# Mutating an antibody Fv against a Roseobacteraceae blue-light sensor

The target was a "sensors of blue-light using FAD" protein from Roseobacteraceae.

Target sequence: MLFQTMYISRSIHPQGHLSDLEIMEIATQTNQGIGITGVLLRDKQRFLQIVEGDKAQIETLLDKIQSDQRHYDVQVLFSRKLTQRNFEDWAMAYAEIEPGVFDQFTELKFSDQLVLEDGLSRIRQHLPATQ

Starting Fv, numbered sequentially along each chain: VH: QVQLVQSGAEVKKPGSSVKVSCKAFGGSFRRFVLSWVRQAPGQGLEWMGRILVRFGTANYAQKFQGRVTLIADKSTNTAYMELSSLRSEDTAVYYCAGILIGPYDYTGPIWGQGTMVTVSS VL: DIQMTQSPSSLSASVGDRVTITCRASQGIEKDLAWYQQKPEKAPKSLIYAADILKSGVPSRFSGSGSGTDFTLTISSLQPEDFATYYCQQDYNAHWTFGGGTKVEIK

Here is the predicted structure of the unmutated complex.
């Protein structure tokens, strides 16, 4: 069963700290191995991550995310069943964004599917082009 | 083992640009974070910027913002630093220094041999 | 940017001396500090990373200590090959900064 989850959290380190880069590399490797796709957004103090994949694997991943010492105040914003992935091309995409843009995504009305899908489409527009 | 090999010395006129290359051998180029550091004669080390090769994202020191461009070419495992509008105070040795990101034990950056750039009329 | 204040800027010492070099950060950087040795016309050589972890192949007479804002490099018994310039460097965020360097000269 395909599932999607979004969470926010606060990093213990400033943007660009080496631990950010280690997180991205480990997550890319892991996600490729278990069929998870998604995106990690970063501003000066926060992470926003969206992950998509098998429900059992997403639940296991969320447990690991909530116990990770490199961030705190982890808040799951939504979890939902999917029929089609939003970030199929990426084991984990990455973008650094401004706090105002970050807030646009965290303040979405997640119960409105049209608003949510529009918001996810806008997230894709911040990702680097792939070739 | 992993090593970084830089292009040869250059002599440039004021107002021109220079493009220094840094080729990586024996490692996964996509996992590099490559910094560029310069050292004027008799002076200390000065960080110019870095590029995250996997993502193509660069961060620049404010002093060089607008004059320096960092490029990573994954097809040739080569990074480039281009510095424009050269002045005599840009005369320095330019180093690339790389960190491999991933499950490796971190052991400090790997340094290229340096590239002397002389700016004179 | 995080400023790194290194002292002294130079020192004279004899073979066998204990040498201490200090580095202070303008804000807390945890243990995200490295020490380098540089000889004339050579690239810097990594000595210590994460404030106190000795890089493989570096002699045990080198040691580092500190956390937060205050850091120290110690050479317990100076050898002839240790006459060089030493730099500290923070890698706490995206923007590396270096200390001004300490030139260790023969007395």
């Amino acid at each position: 069963m395909l599932f999607q989850t979004m969470y926010i959290s606060r990093s213990i380190h400033p943007q660009g700290h080496l631990s950010d880069l280690e997180i991205m590399e480990i997550a890319t490797q892991t996600n490729q191995g278990i069929g998870i796709t998604g995106v990690l957004l970063r501003d000066k103090q926060r992470f926003l991550q969206i992950v998509e994949g098998d429900k059992a694997q997403i639940e296991t991943l969320l447990d690991k995310i909530q116990s990770d010492q490199r961030h705190y105040d982890v808040q799951v914003l939504f979890s939902r069943k999917l029929t089609q992935r939003n970030f199929e091309d990426w084991a984990m995409a990455y973008a650094e964004i401004e706090p105002g843009v970050f807030d646009q995504f965290t303040e979405l009305k997640f119960s409105d599917q049209l608003v949510l899908e529009d918001g996810l489409s806008r997230i894709r527009q911040h990702l680097p082009a792939t070739q | 083992q992993v090593q970084l090999v830089q292009s040869g010395a250059e002599v440039k006129k004021p107002g021109s640009s220079v493009k220094v290359s840094c080729k990586a051998f024996g490692g996964s180029f996509r996992r590099f974070v490559l910094s560029w550091v310069r050292q004027a004669p008799g002076q200390g080390l000065e960080w110019m910027g870095r590029i995250l090769v996997r993502f193509g994202t660069a961060n620049y020191a404010q002093k060089f913002q607008g004059r320096v461009t960092l490029i990573a070419d994954k097809s040739t495992n080569t990074a480039y630093m281009e510095l424009s509008s050269l002045r005599s105070e840009d005369t320095a040795v330019y180093y690339c220094a790389g960190i491999l990101i991933g499950p490796y034990d971190y052991t400090g950056p790997i340094w290229g041999q340096g590239t002397m750039v002389t700016v004179s009329s | 940017d995080i400023q790194m204040t290194q002292s002294p800027s130079s020192l004279s010492a004899s073979v066998g001396d204990r040498v201490t070099i200090t580095c202070r950060a303008s804000q807390g950087i945890e243990k995200d500090l490295a020490w380098y040795q540089q000889k004339p016309e050579k690239a810097p050589k990594s000595l210590i990373y994460a404030a106190d972890i000795l890089k493989s192949g570096v002699p045990s007479r080198f040691s580092g200590s500190g956390s937060g804002t205050d850091f120290t490099l110690t050479i317990s018994s100076l050898q002839p090959e240790d006459f060089a310039t030493y730099y500290c460097q923070q890698d706490y965020n995206a923007h590396w900064t270096f200390g001004g360097g300490t030139k260790v000269e023969i007395k």

Nothing was measured in a lab: all structures and outcomes here were computed predictions.

## CDR-L3 and the VH contacts with the target helix

The first variant, VL D91I, ranked better than the start and became the running best. In CDR-L3, Asp91 had no stable contact, and the isoleucine only grazed Leu18 in the target helix. More changed around it: VL Trp96 now packed against target Leu18, VH Phe55 against target Leu21 and VH Pro103 against target Ile26. Removing a charge beside this hydrophobic surface probably let the surrounding loops settle closer.

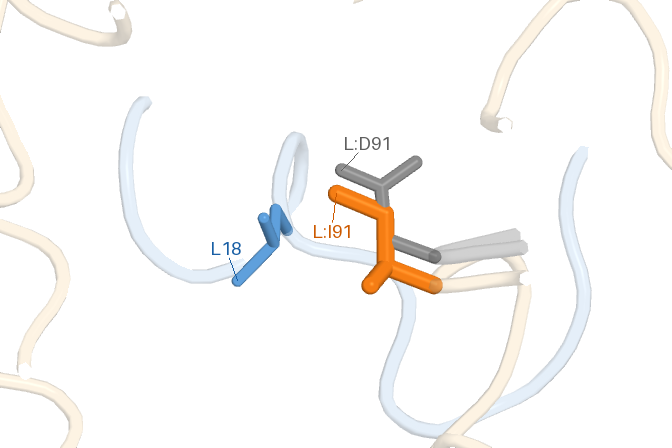
VL D91I near target Leu18, with the old side chain in gray, the new one in orange and the target in blue. These views use one predicted model apiece and draw its polar contacts as dashes; some don't hold up in repeat predictions, and the text doesn't count them.

VH V33M/Y106L was predicted to impair binding severely and was dropped. Val33 in CDR-H1 had lightly touched target Leu18 and Leu21, whereas methionine packed against Leu21. In CDR-H3, Leu106 traded the tyrosine's faint contact with target Leu18 for one with Glu22. Elsewhere, VH Arg50 left the backbone of target Gly16 for a salt bridge with Glu96, VH Arg54 lost its hydrogen bond to target Thr28, and VH Phe55 came off target Leu21. The longer methionine may have displaced CDR-H2, but neither mutation was tested alone.

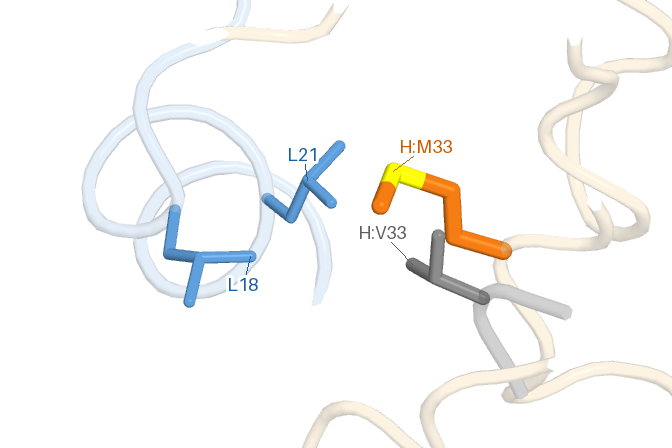
VH V33M beside target Leu18 and Leu21.

With VH R31H/VL A94N, computed binding stayed about level, and neither mutation was kept. His31 in CDR-H1 hydrogen-bonded to target Glu25, which the arginine had only brushed. Asn94 in CDR-L3 replaced alanine's marginal contacts with a backbone-to-backbone hydrogen bond to target Gln15 and another bond to Glu96. There were further gains nearby, but VH Arg54, Phe55 and Ile101 lost contacts with target Thr28, Leu21 and Leu18, respectively. The gains and losses may have cancelled out.

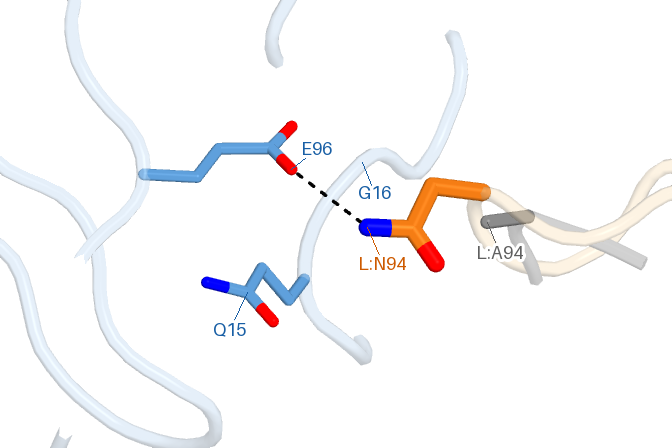
VL A94N with target Gln15, Gly16 and Glu96.

## CDR-L3 at the target's Pro14 loop

VL N93R ranked far worse than the running best and was discarded. Asn93 had rested against target Pro14. The variant could not be placed reliably on the target, so there were no new contacts to interpret. A long, charged side chain may be hard to fit where a compact amide sat against the proline ring.

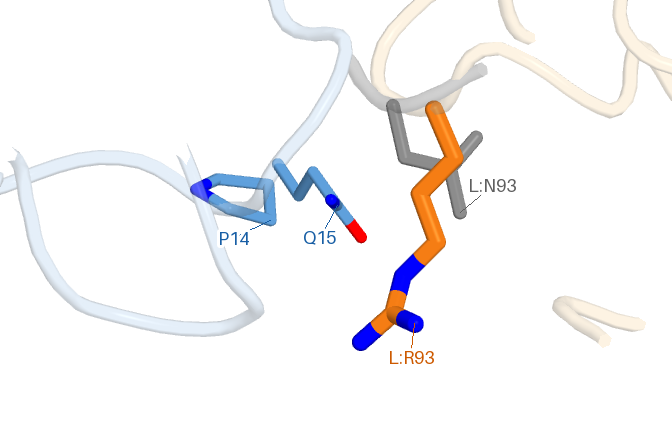
VL N93R with target Pro14 and Gln15.

Next door, VL Y92F left predicted binding essentially unchanged, and the tyrosine stayed. Both side chains lay against target Pro14 and His17. Aromatic rings commonly stack with proline and histidine, and this result suggested that the ring did the work while the hydroxyl added little.

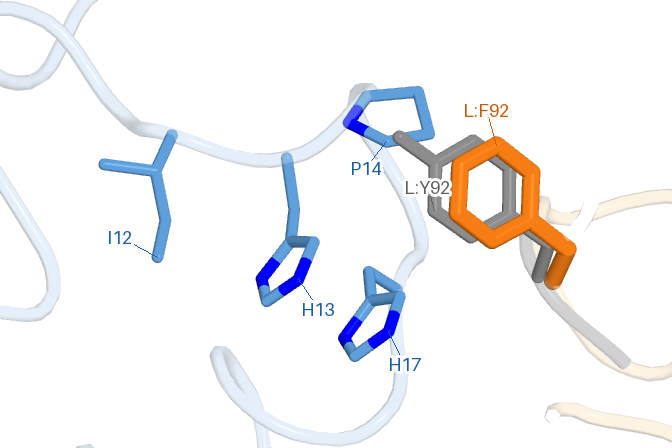
VL Y92F among target Ile12, His13, Pro14 and His17.

## The VH loops across the helix and strand

VH R54Q/I101V was predicted to boost binding and became the running best. In CDR-H2, Arg54 had formed a salt bridge with target Glu25 and a hydrogen bond with Thr28, while glutamine hardly reached either. In CDR-H3, the smaller Val101 kept isoleucine's contacts with target Leu21 and Glu22 but gave up Leu18. Meanwhile, VH Thr57 gained packing and VH Asn59 a hydrogen bond with Glu96 on the target strand. The mutated residues' own contacts did not explain the gain, though a small shift toward the strand might.

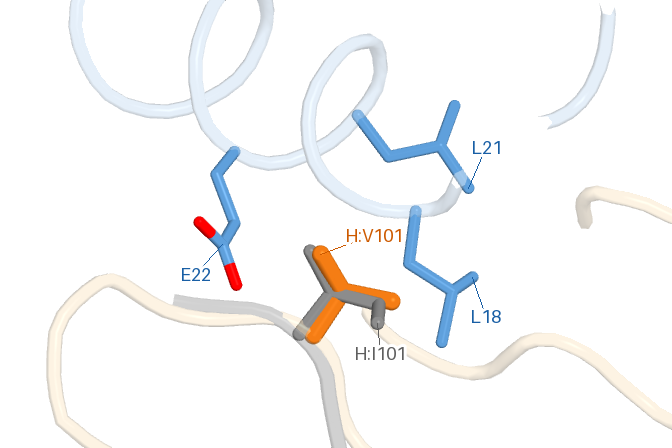
VH I101V facing target Leu18, Leu21 and Glu22.

Computed binding went up with VH Q54R/T57I, and both mutations were carried forward. The restored Arg54 regained its bonds to target Glu25 and Thr28 and also reached the backbone of Met92. Also in CDR-H2, Ile57 covered target Tyr94 as well as Glu96, although VH Asn59 lost its bond to the latter. Isoleucine keeps threonine's branched shape while offering an aromatic ring more nonpolar surface. Either mutation could have helped, so the previous variant should not be read as a preference for glutamine.

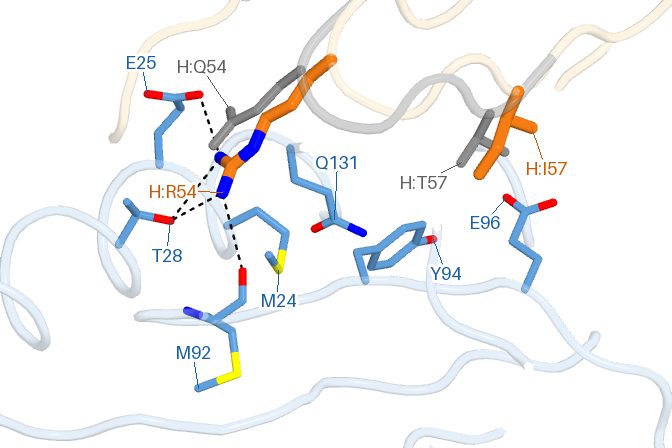
VH Q54R/T57I with target Met24, Glu25, Thr28, Met92, Tyr94 and Glu96.

VH R30N/F55Y/I57T/V101I was predicted to bind more weakly and was not adopted. Asn30 in CDR-H1 lost the arginine's salt bridge to target Glu25. Tyr55 in CDR-H2 kept target Met24 and Tyr94 but lost phenylalanine's contacts with Leu21 and Gln131, perhaps because its hydroxyl suited this largely nonpolar patch poorly. VH Thr57 no longer reached target Tyr94, and VH Arg54 lost its bond to target Thr28. VH Ile101 had the same partners as valine. With these losses arriving together, no single mutation could be blamed.

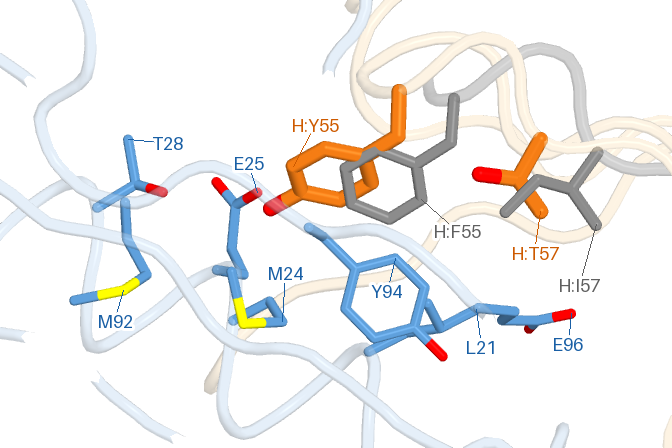
VH F55Y/I57T with target Leu21, Met24, Tyr94 and Glu96.

VH Y106R ranked about the same as the running best, which kept its tyrosine. The arginine preserved this CDR-H3 position's packing against target Leu18 and added a salt bridge to Glu22. Pairing charges costs both partners some of their hydration, which may be why the extra bridge brought no clear benefit.

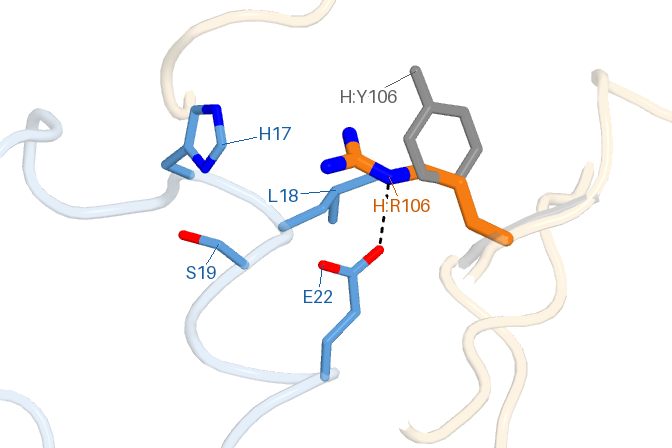
VH Y106R near target His17, Leu18, Ser19 and Glu22.

VH R54K was predicted to diminish binding, so arginine remained. Lysine still bonded to target Glu25 and Thr28 but missed the Met92 backbone. Packing was also lost between VH Arg31 and target Glu25, and between VH Tyr104 and target Ile26. Positive charge alone apparently did not replace arginine here, possibly because its broad guanidinium group can reach more widely spaced partners.

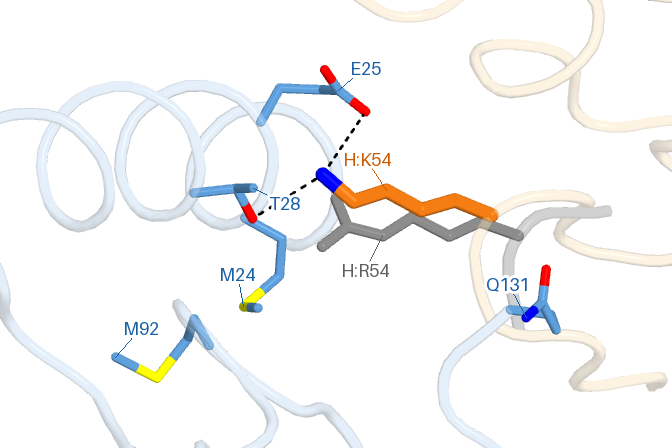
VH R54K with target Met24, Glu25, Thr28, Met92 and Gln131.

With VH I57W, computed binding went down sharply, and isoleucine was retained. Tryptophan kept the contacts with target Tyr94 and Glu96, extended to Ala95 and Pro128, and hydrogen-bonded to Glu96. VH Leu52 and Asn59 also gained contacts on the strand, while VH Arg31 came away from target Glu25. These contacts did not account for so large a drop. The bulky indole may have strained the fit even as it touched more of the target.

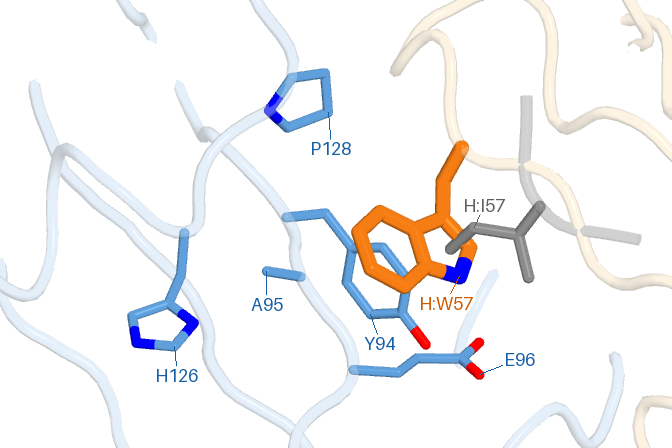
VH I57W with target Tyr94, Ala95, Glu96, His126 and Pro128.

## Around target Leu18, Leu21 and Glu22

VH F32L/L52I/A58V together with VL W96Y was predicted to improve binding and became the running best. Neither VH position 32 in CDR-H1 nor 58 in CDR-H2 held a stable target contact before or after. Ile52 in CDR-H2 sat against target Leu21 as leucine had, and Tyr96 in CDR-L3 only skimmed target Leu18, where tryptophan had packed. The contacts offered no explanation. Better support for the loops within the Fv was possible, but the gain could only be assigned to the whole set.

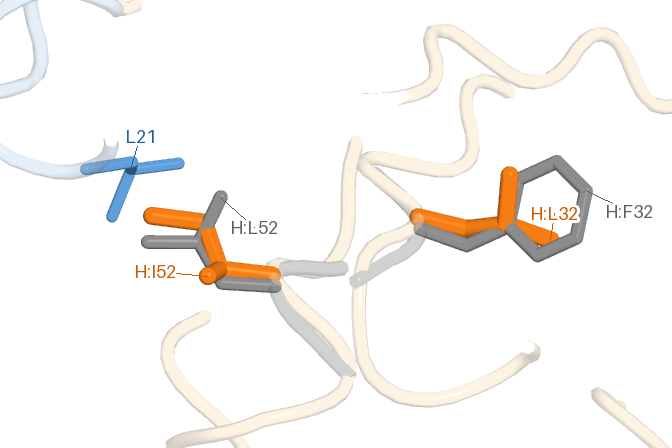
VH F32L/L52I shown with target Leu21.

VH D105N made no appreciable difference to computed binding and was left out. Both aspartate and asparagine at this CDR-H3 position made only glancing contact with target Glu22. Removing one of two nearby negative charges can help, but any repulsion here was probably weak already.

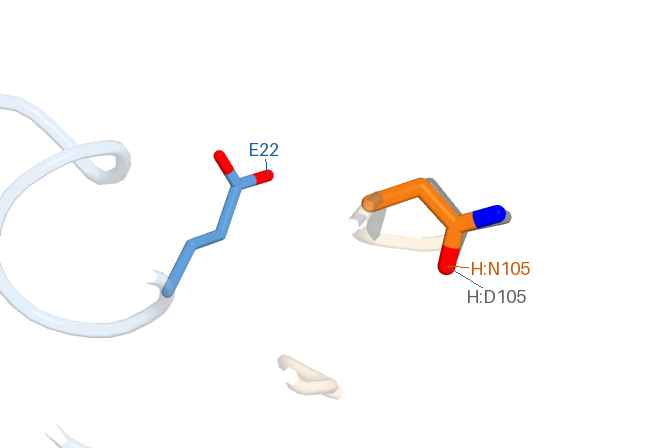
VH D105N near target Glu22.

## CDR-H2 with CDR-H1 and CDR-L1

VH R30Q/F55I ranked worse and was set aside. In the running best, VH Arg30 hydrogen-bonded to the backbone of target Gln131, whereas glutamine found no lasting partner. VH Phe55 had spanned target Leu21, Met24, Tyr94 and Gln131, but isoleucine reached only Tyr94. The flat ring seemed better suited to bridging helix and strand, although VH positions 30 and 55 were only ever mutated together.

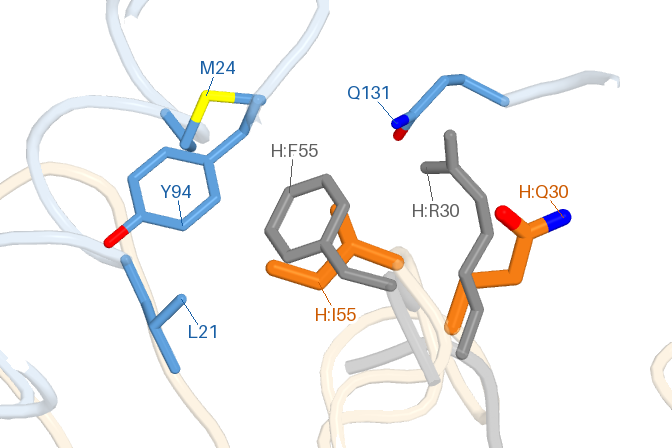
VH R30Q/F55I with target Leu21, Met24, Tyr94 and Gln131.

VH R50Q/VL D32S was predicted to bind far more weakly and was not kept. Arg50 in CDR-H2 had lain against target Gly16 and hydrogen-bonded to its backbone, while Asp32 in CDR-L1 had bonded to target His17. No dependable arrangement of the complex emerged for the variant. The shorter, neutral side chains may have released this target loop, though their separate effects remained unknown.

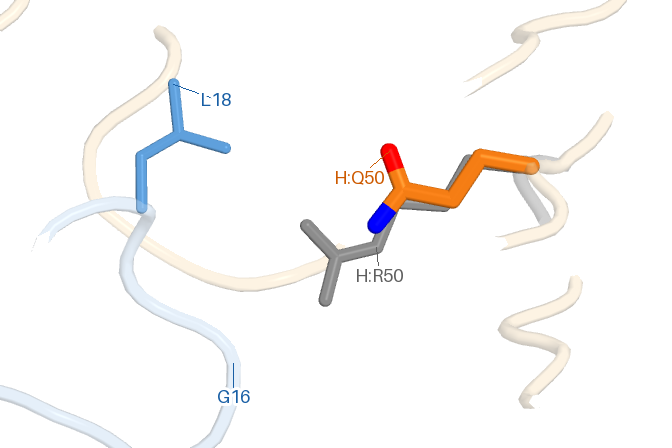
VH R50Q, laid onto the earlier design's pose, with target Gly16 and Leu18.

## The whole interface

The best design overall carried VH F32L/L52I/T57I/A58V/I101V and VL D91I/W96Y. It ranked far better than the start, and its interface was predicted with confidence.

Its sequence: VH: QVQLVQSGAEVKKPGSSVKVSCKAFGGSFRRLVLSWVRQAPGQGLEWMGRIIVRFGIVNYAQKFQGRVTLIADKSTNTAYMELSSLRSEDTAVYYCAGILVGPYDYTGPIWGQGTMVTVSS VL: DIQMTQSPSSLSASVGDRVTITCRASQGIEKDLAWYQQKPEKAPKSLIYAADILKSGVPSRFSGSGSGTDFTLTISSLQPEDFATYYCQQIYNAHYTFGGGTKVEIK

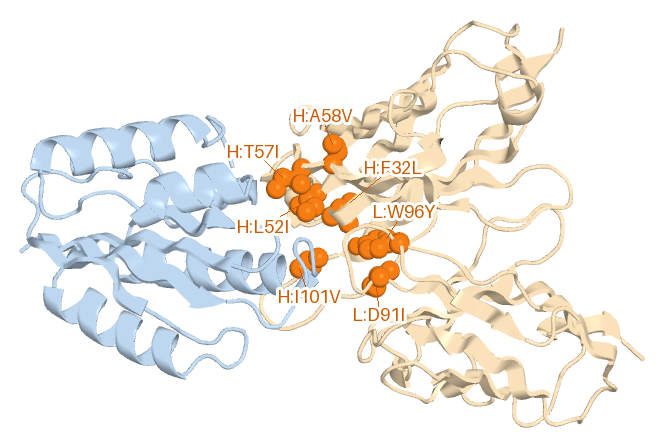
The final complex, with the target in pale blue, the Fv in pale orange and side chains that differ from the start as orange spheres.

On the target helix, the predictions favored nonpolar cover for Leu18, Leu21 and Ile26, supplied by VH Ile52, Ile99, Val101, Pro103, Tyr104 and Tyr106. Beside this patch, isoleucine in place of aspartate at VL 91 was the only gain traced to a single mutation. Toward target Tyr94 on the strand, the best-ranked combination had phenylalanine at VH 55 and a medium-sized hydrophobic residue, isoleucine, at VH 57.

Among polar contacts, the predictions favored arginine over lysine at VH 54, facing target Glu25 and Thr28. At the target loop, they favored keeping VH Arg50 and VL Asp32 as hydrogen-bond partners and the compact VL Asn93 against target Pro14, with either tyrosine or phenylalanine at VL 92.

They argued against tryptophan at VH 57, arginine at VL 93, the VH V33M/Y106L pair and the tested replacements of VH Arg30 together with Phe55. Extra hydrogen bonds or salt bridges did not by themselves ensure tighter predicted binding.